# Reading the interface between a minibinder and Spore-associated protein A

The target is Spore-associated protein A, and the sequence shown may be just one domain of it. The site lies mostly across beta strands, with a small helical patch and some loops alongside.

Target sequence: MFKKFRTAALLTAALATGSLALASPASAAAPVADYNGVCGSGYGVVNYANIGSKGTVFLTYNNSNGYNCAVTVRANPGSAVEMTVGLKRTSDPASAAEVDSGQYTTYAGPVYRSAAGSCVDWFGNISGTNENRNETNCG

The binder is a 63-residue miniprotein with three helices.

Starting sequence: QKGFEALKEMFLSYLEEYKKVKSDPNDKDKEEKLEKIRKNLEMFGEWLKDDEELQKLFKKYKE

On binder helix 1, F4 rests against target A94 and S95, A6 and L7 cover target V99, and M10 lies on target T84 and N125. Binder L7 also joins M43, F44 and W47 from helix 2 around target F123, while binder Y14 and N40 both hydrogen-bond to target N125.

All structures and binding effects here are computed, and only experiments could confirm them. Each mutant is compared with the parent, meaning the best design up to that point.

## Helix 1 and the near end of helix 2

The likely effect of F4V, L7A and Y14L together is that binding gets much weaker. The mutant has no reliable placement on the target, so only the old contacts can guide us. Valine offers less surface to target A94 and S95, alanine has less reach toward target V99 and F123, and leucine lacks the hydroxyl for bonding to target N125. Any of these could contribute.

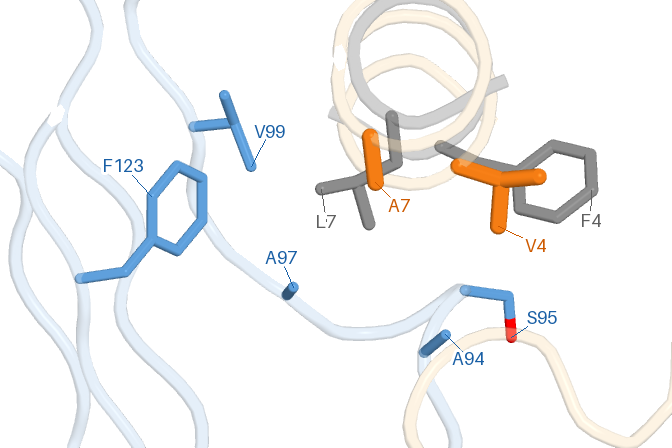
F4V and L7A near target A94, S95, V99 and F123, with old side chains in gray, new ones in orange and target residues in blue. Each close-up shows one of several predicted models, with close polar atoms joined by dashes; the discussion ignores those that don't recur across predictions.

All told, the K36E mutant is predicted to bind the target more strongly. Binder K36 lies against target G128 and T129, with its positive charge close to target K54. Glutamate keeps the packing, removes that like-charge pairing and adds a hydrogen bond to target T129. Both the charge relief and the new bond plausibly help, and this mutant becomes the parent.

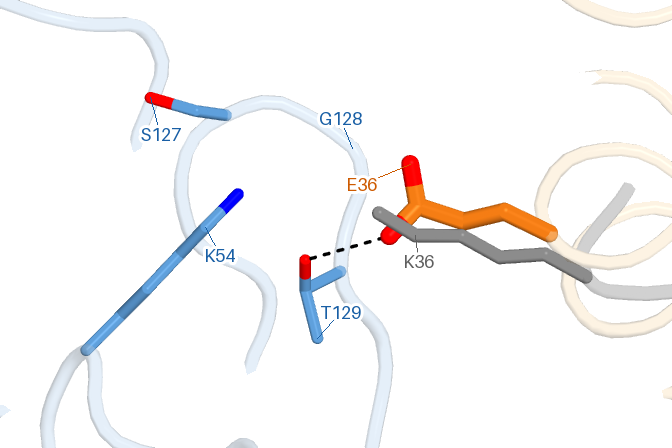
K36E beside target K54, G128 and T129.

When M10D is modeled, the complex is strongly destabilized. Methionine's packing on target T84 and N125 gives way to a short, negative side chain near target E82, which is also negative. Binder A6 loses its contact with target V99, and binder Y14 its hydrogen bond to target N125. In this parent, the mutation seems to disturb the seating of helix 1 as a whole.

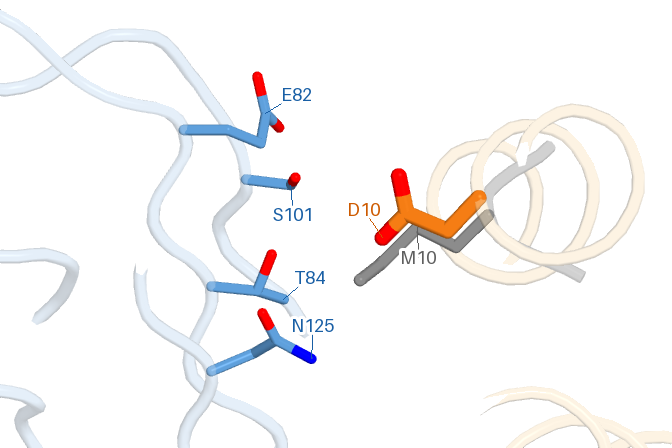
M10D with target E82, T84, S101 and N125.

## The binder's N-terminus

With Q1M, F4L and K60E combined, binding is expected to increase relative to the parent. Binder Q1 only grazes target S95, whereas M1 forms a backbone-to-backbone hydrogen bond with target S101. Its neighbors engage too: K2 makes a salt bridge with target D100, and the G3 backbone bonds to that of target V99. In effect, the binder's tail now pairs with a target strand.

Binder L4 covers target A94 and S95 as phenylalanine did, and position 60, on helix 3, has no lasting target contact in either form. This comparison alone cannot divide the credit. All three mutations join K36E in the new parent.

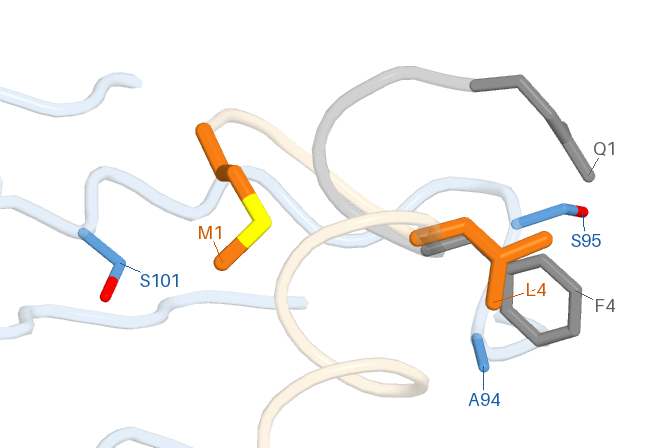
F4L and Q1M with target A94, S95 and S101.

Were the binder to take on the reversion M1Q, the predicted result would be a large loss of binding. Glutamine makes no stable contact, and the tail's links to target V99, D100 and S101 all disappear. New contacts elsewhere, such as binder M10 on target F123, evidently do not compensate. This isolates methionine as important in this parent. Since its hydrogen bond uses backbone atoms, the side chain presumably acts indirectly, by favoring the paired conformation.

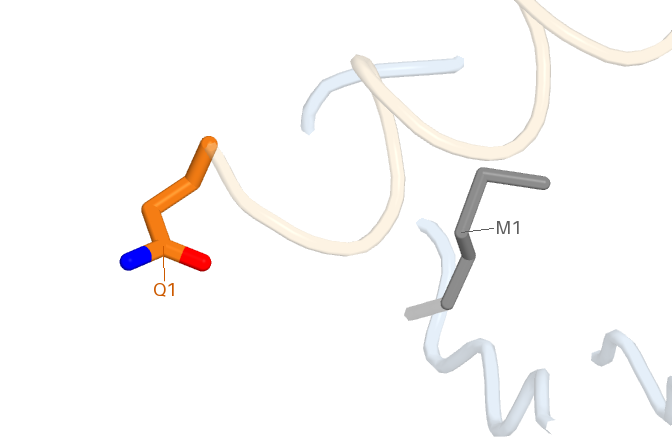
M1Q, with the old binder laid onto the new pose and no target residue close enough to draw.

## The strand surface around target F123 and N125

For the F44Y mutant, the computed strength of binding stays about the same. Either ring sits against target F123, so the added hydroxyl appears to be tolerated without offering an advantage. Nearby, binder M10 shifts from target T84 and N125 to target E82. The parent keeps F44.

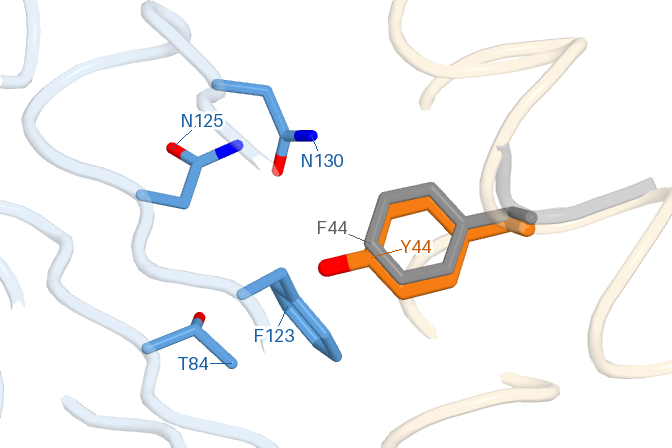
F44Y among target T84, F123, N125 and N130.

The likely effect of E17Q, F44Y and Q55M is that binding gets neither much stronger nor much weaker. Binder positions 17 and 55 have no persistent target contact before or after. Y44 again meets target F123, and binder M10 again moves toward target E82. Binder Y14 also loses its hydrogen bond to target N125, which suggests that this bond is dispensable here. None of these mutations is kept.

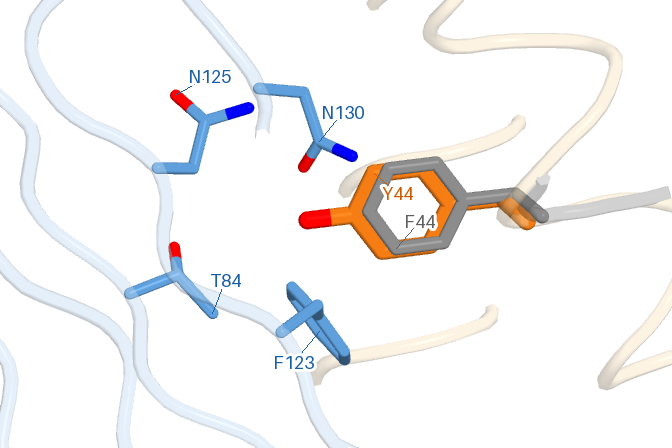
The F44Y mutation of this combination, with target T84, F123, N125 and N130.

All told, the N40Q mutant is predicted to bind far more weakly. Asparagine bridges target N125 and the backbone of target G128. Glutamine carries the same amide one methylene farther out and bonds to target N130 instead. Some contacts appear along helix 1, but the tail loses its links to target V99 and D100. The inference is that length matters at this position, because a longer side chain finds another partner and may shift the whole binder.

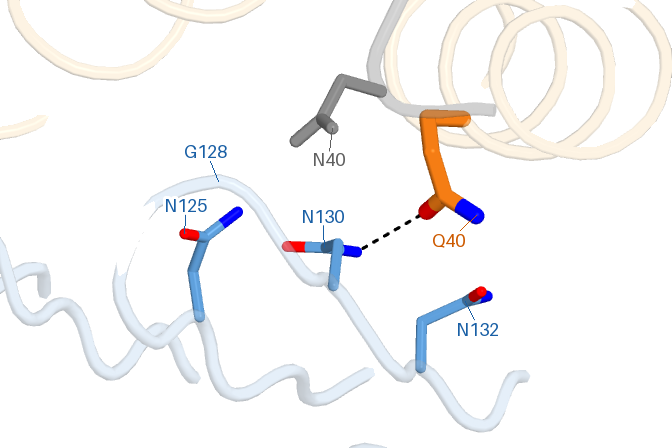
N40Q with target N125, G128, N130 and N132.

## The interface rim and the packing inside it

When D50K is modeled, the complex is greatly destabilized. Binder D50, in the loop after helix 2, only brushes target P93, and lysine finds no steady partner. Yet the tail's bonds to target V99, D100 and S101 are lost. The local contacts do not explain this, although a charge reversal could alter the binder's own loop or electrostatics.

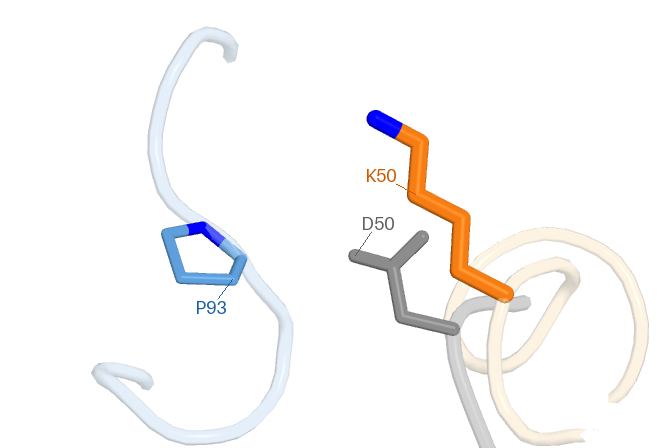
D50K near target P93.

With M10D, F44Y and E63Q together, binding is expected to stay roughly level with the parent. Binder D10 again gives up methionine's packing and sits near target E82, but this time it hydrogen-bonds to target S101. Y44 stays on target F123, and position 63 has no steady contact either way. Binder W47 gains a contact with target W122, while Y14 loses one with target G128.

So aspartate at position 10 is not always costly. The new bond may compensate, but both the parent and the accompanying mutations differ from the earlier M10D mutant, so the cause is unresolved. The parent is unchanged.

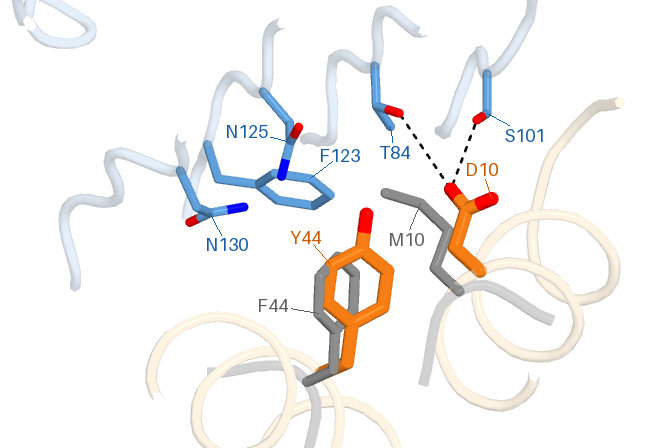
M10D and F44Y with target T84, S101, F123 and N125.

Were the binder to take on M1T, L7V and F44H, the modeled result would be a large loss of binding. T1 only skims target D100 and S101, without methionine's backbone bond, and the K2 salt bridge goes too. V7 still touches target V99 but no longer reaches target F123. H44 keeps a ring against target F123, though a more polar one. A looser tail and thinner hydrophobic packing are both plausible causes.

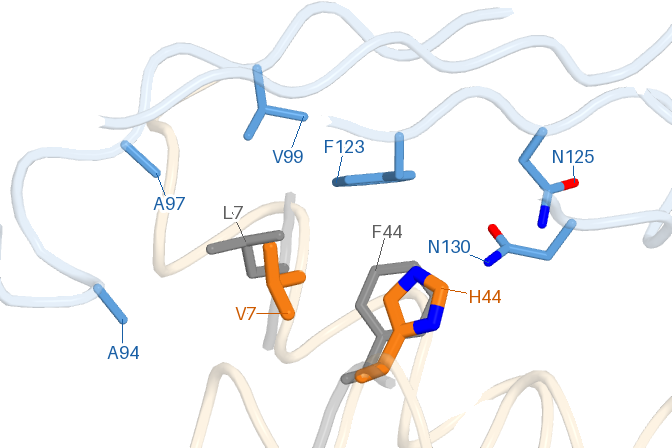
L7V and F44H with target V99, F123, N125 and N130.

For the mutant carrying A6L, M43Y and F44L, predicted binding strength shrinks sharply. L6 still contacts target V99, and Y43 retains target F123 and N132 while adding packing and a hydrogen bond at target N130. However, L44 loses hold of target F123, and the tail's pairing comes undone. An extra hydrogen bond has to be weighed against what the rest of the interface gives up.

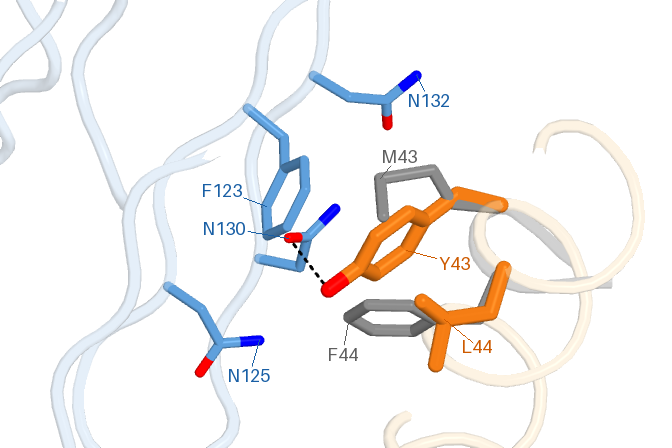
M43Y and F44L with target F123, N125, N130 and N132.

The likely effect of L48E is that binding gets much weaker. Both side chains make only glancing contact with target A94, but the mutant loses the tail's links to target V99 and D100. Direct contact explains little here. Leucine may support the binder's own helix packing, a job that suits a charged glutamate poorly.

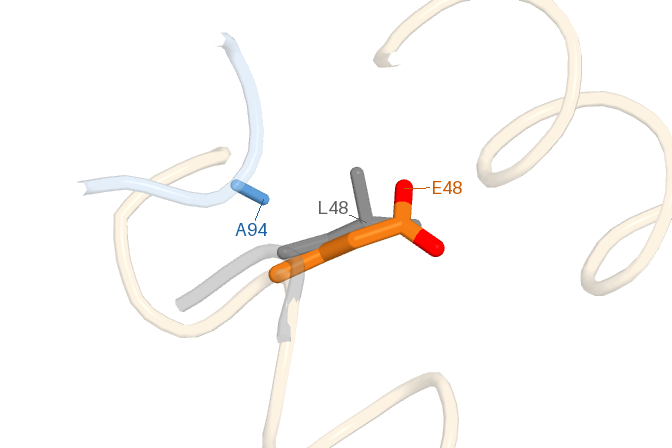
L48E beside target A94.

## Along the two contact helices

All told, the mutant with L4K, L7A and W47F is predicted to bind far more weakly. No dependable bound structure emerges. In the parent, W47 spreads its indole over target G86, L87, K88, A97, D121 and F123, a patch that phenylalanine would probably cover less fully. The other mutations introduce a charge by target A94 and S95 and trim the side chain facing target V99 and F123, so the loss cannot be assigned to W47F alone.

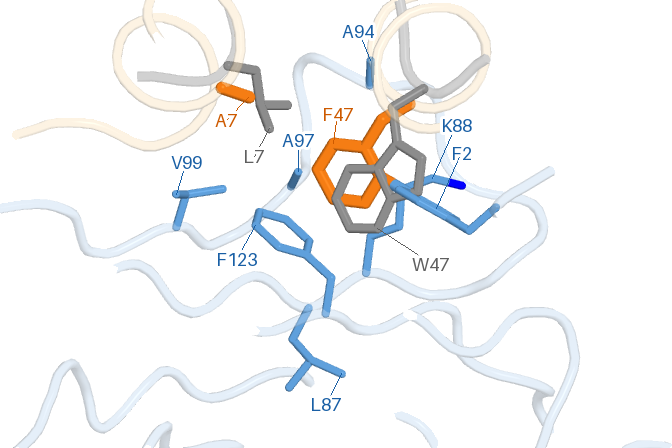
W47F and L7A with target L87, K88, A97, V99 and F123.

When E36H is modeled, the complex is severely destabilized. The parent's glutamate rests on target G128 and hydrogen-bonds to target T129, whereas the histidine mutant cannot be placed with confidence. Losing the carboxylate is unlikely to be the whole story, since the starting design docks with lysine here. The bulky, less flexible ring may also fit poorly against this part of the target.

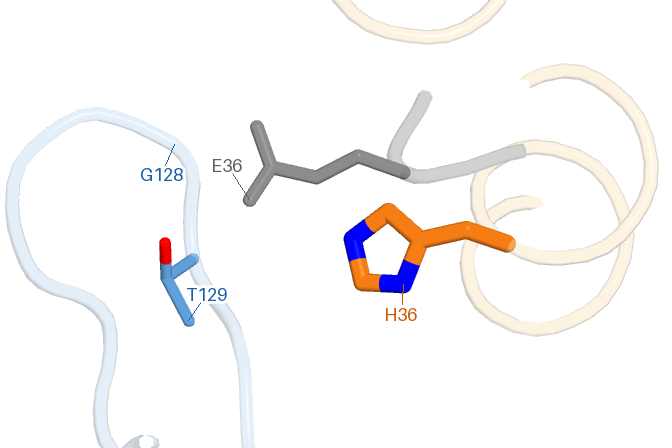
E36H next to target G128 and T129.

With L48Y, binding is expected to fall far below that of the parent. Leucine has only marginal contact with target A94, and the tyrosine mutant's pose is too uncertain to interpret. Taken with L48E, this suggests that position 48 has a structural role suited to a moderately sized nonpolar residue, though the target contacts cannot establish that.

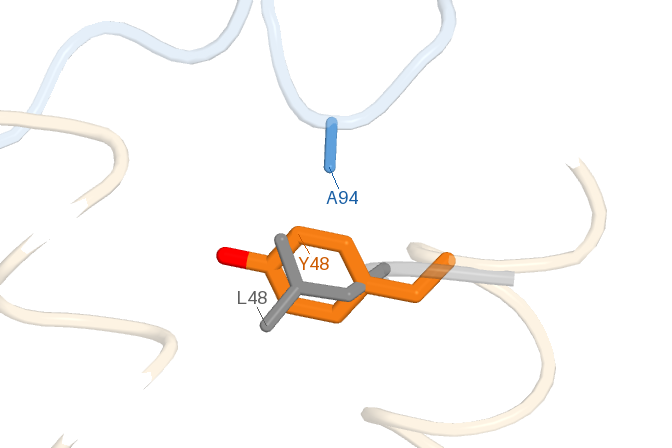
L48Y beside target A94.

Were the binder to take on A6I, F44T and W47M, the predicted result would be a large loss of binding. There is no trustworthy pose from which to read new contacts. The mutations remove the aromatic rings that helix 2 presents to target F123 and add branched bulk opposite target V99. Lost aromatic packing is a reasonable explanation, but the individual effects are not separated.

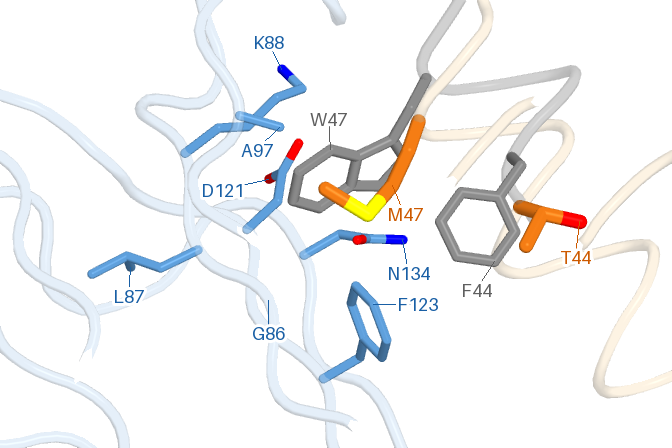
W47M and F44T with target G86, L87, K88, D121 and F123.

For the L7V mutant, computed binding strength drops steeply. Leucine spans target V99 and F123, while the shorter valine scarcely reaches V99. The tail's pairing is lost too, and new contacts from binder M10, Y14 and F44 do not make up the difference. This single mutation suggests that hydrophobicity alone is insufficient at position 7. Leucine's reach probably matters, as may its greater preference for helices.

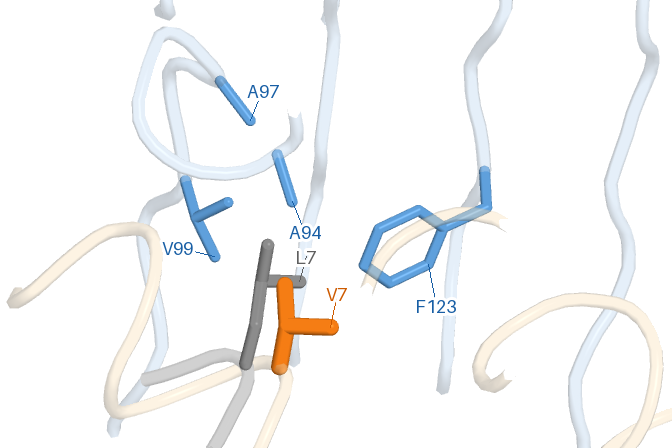
L7V with target A94, A97, V99 and F123.

## The interface as a whole

The best design carries Q1M, F4L, K36E and K60E. It is predicted to bind far better than the starting design, and its interface is modeled with confidence.

Final sequence: MKGLEALKEMFLSYLEEYKKVKSDPNDKDKEEKLEEIRKNLEMFGEWLKDDEELQKLFKEYKE

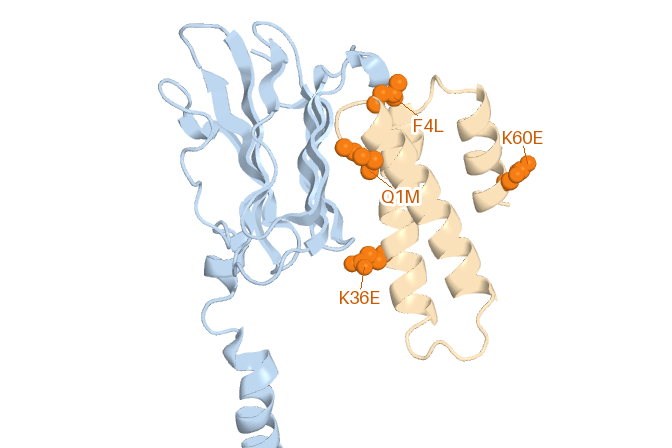
The final complex, with the target in pale blue, the binder in pale orange and side chains that differ from the start as orange spheres.

The predictions favor a hydrophobic center in which binder L7, M43, F44 and W47 surround target F123. Leucine is preferred at position 7, and either phenylalanine or tyrosine serves at 44. Tryptophan at 47 looks valuable for its broad coverage, although it is only ever replaced alongside other mutations.

Around that center, they favor asparagine at binder position 40 to bridge target N125 and G128, and glutamate at 36 to bond with target T129 without repelling target K54. Methionine at position 1 supports a tail that pairs with target V99 and S101 and brings binder K2 to target D100. Methionine is also the safer choice at position 10, where aspartate's effect depends on context.

The changes they disfavor are shortening binder L7, lengthening N40, putting lysine or histidine at 36, and stripping the aromatic rings from helix 2. Binder L48 and D50 are also best kept, because every replacement tried there is predicted to weaken binding greatly, even though both hardly touch the target.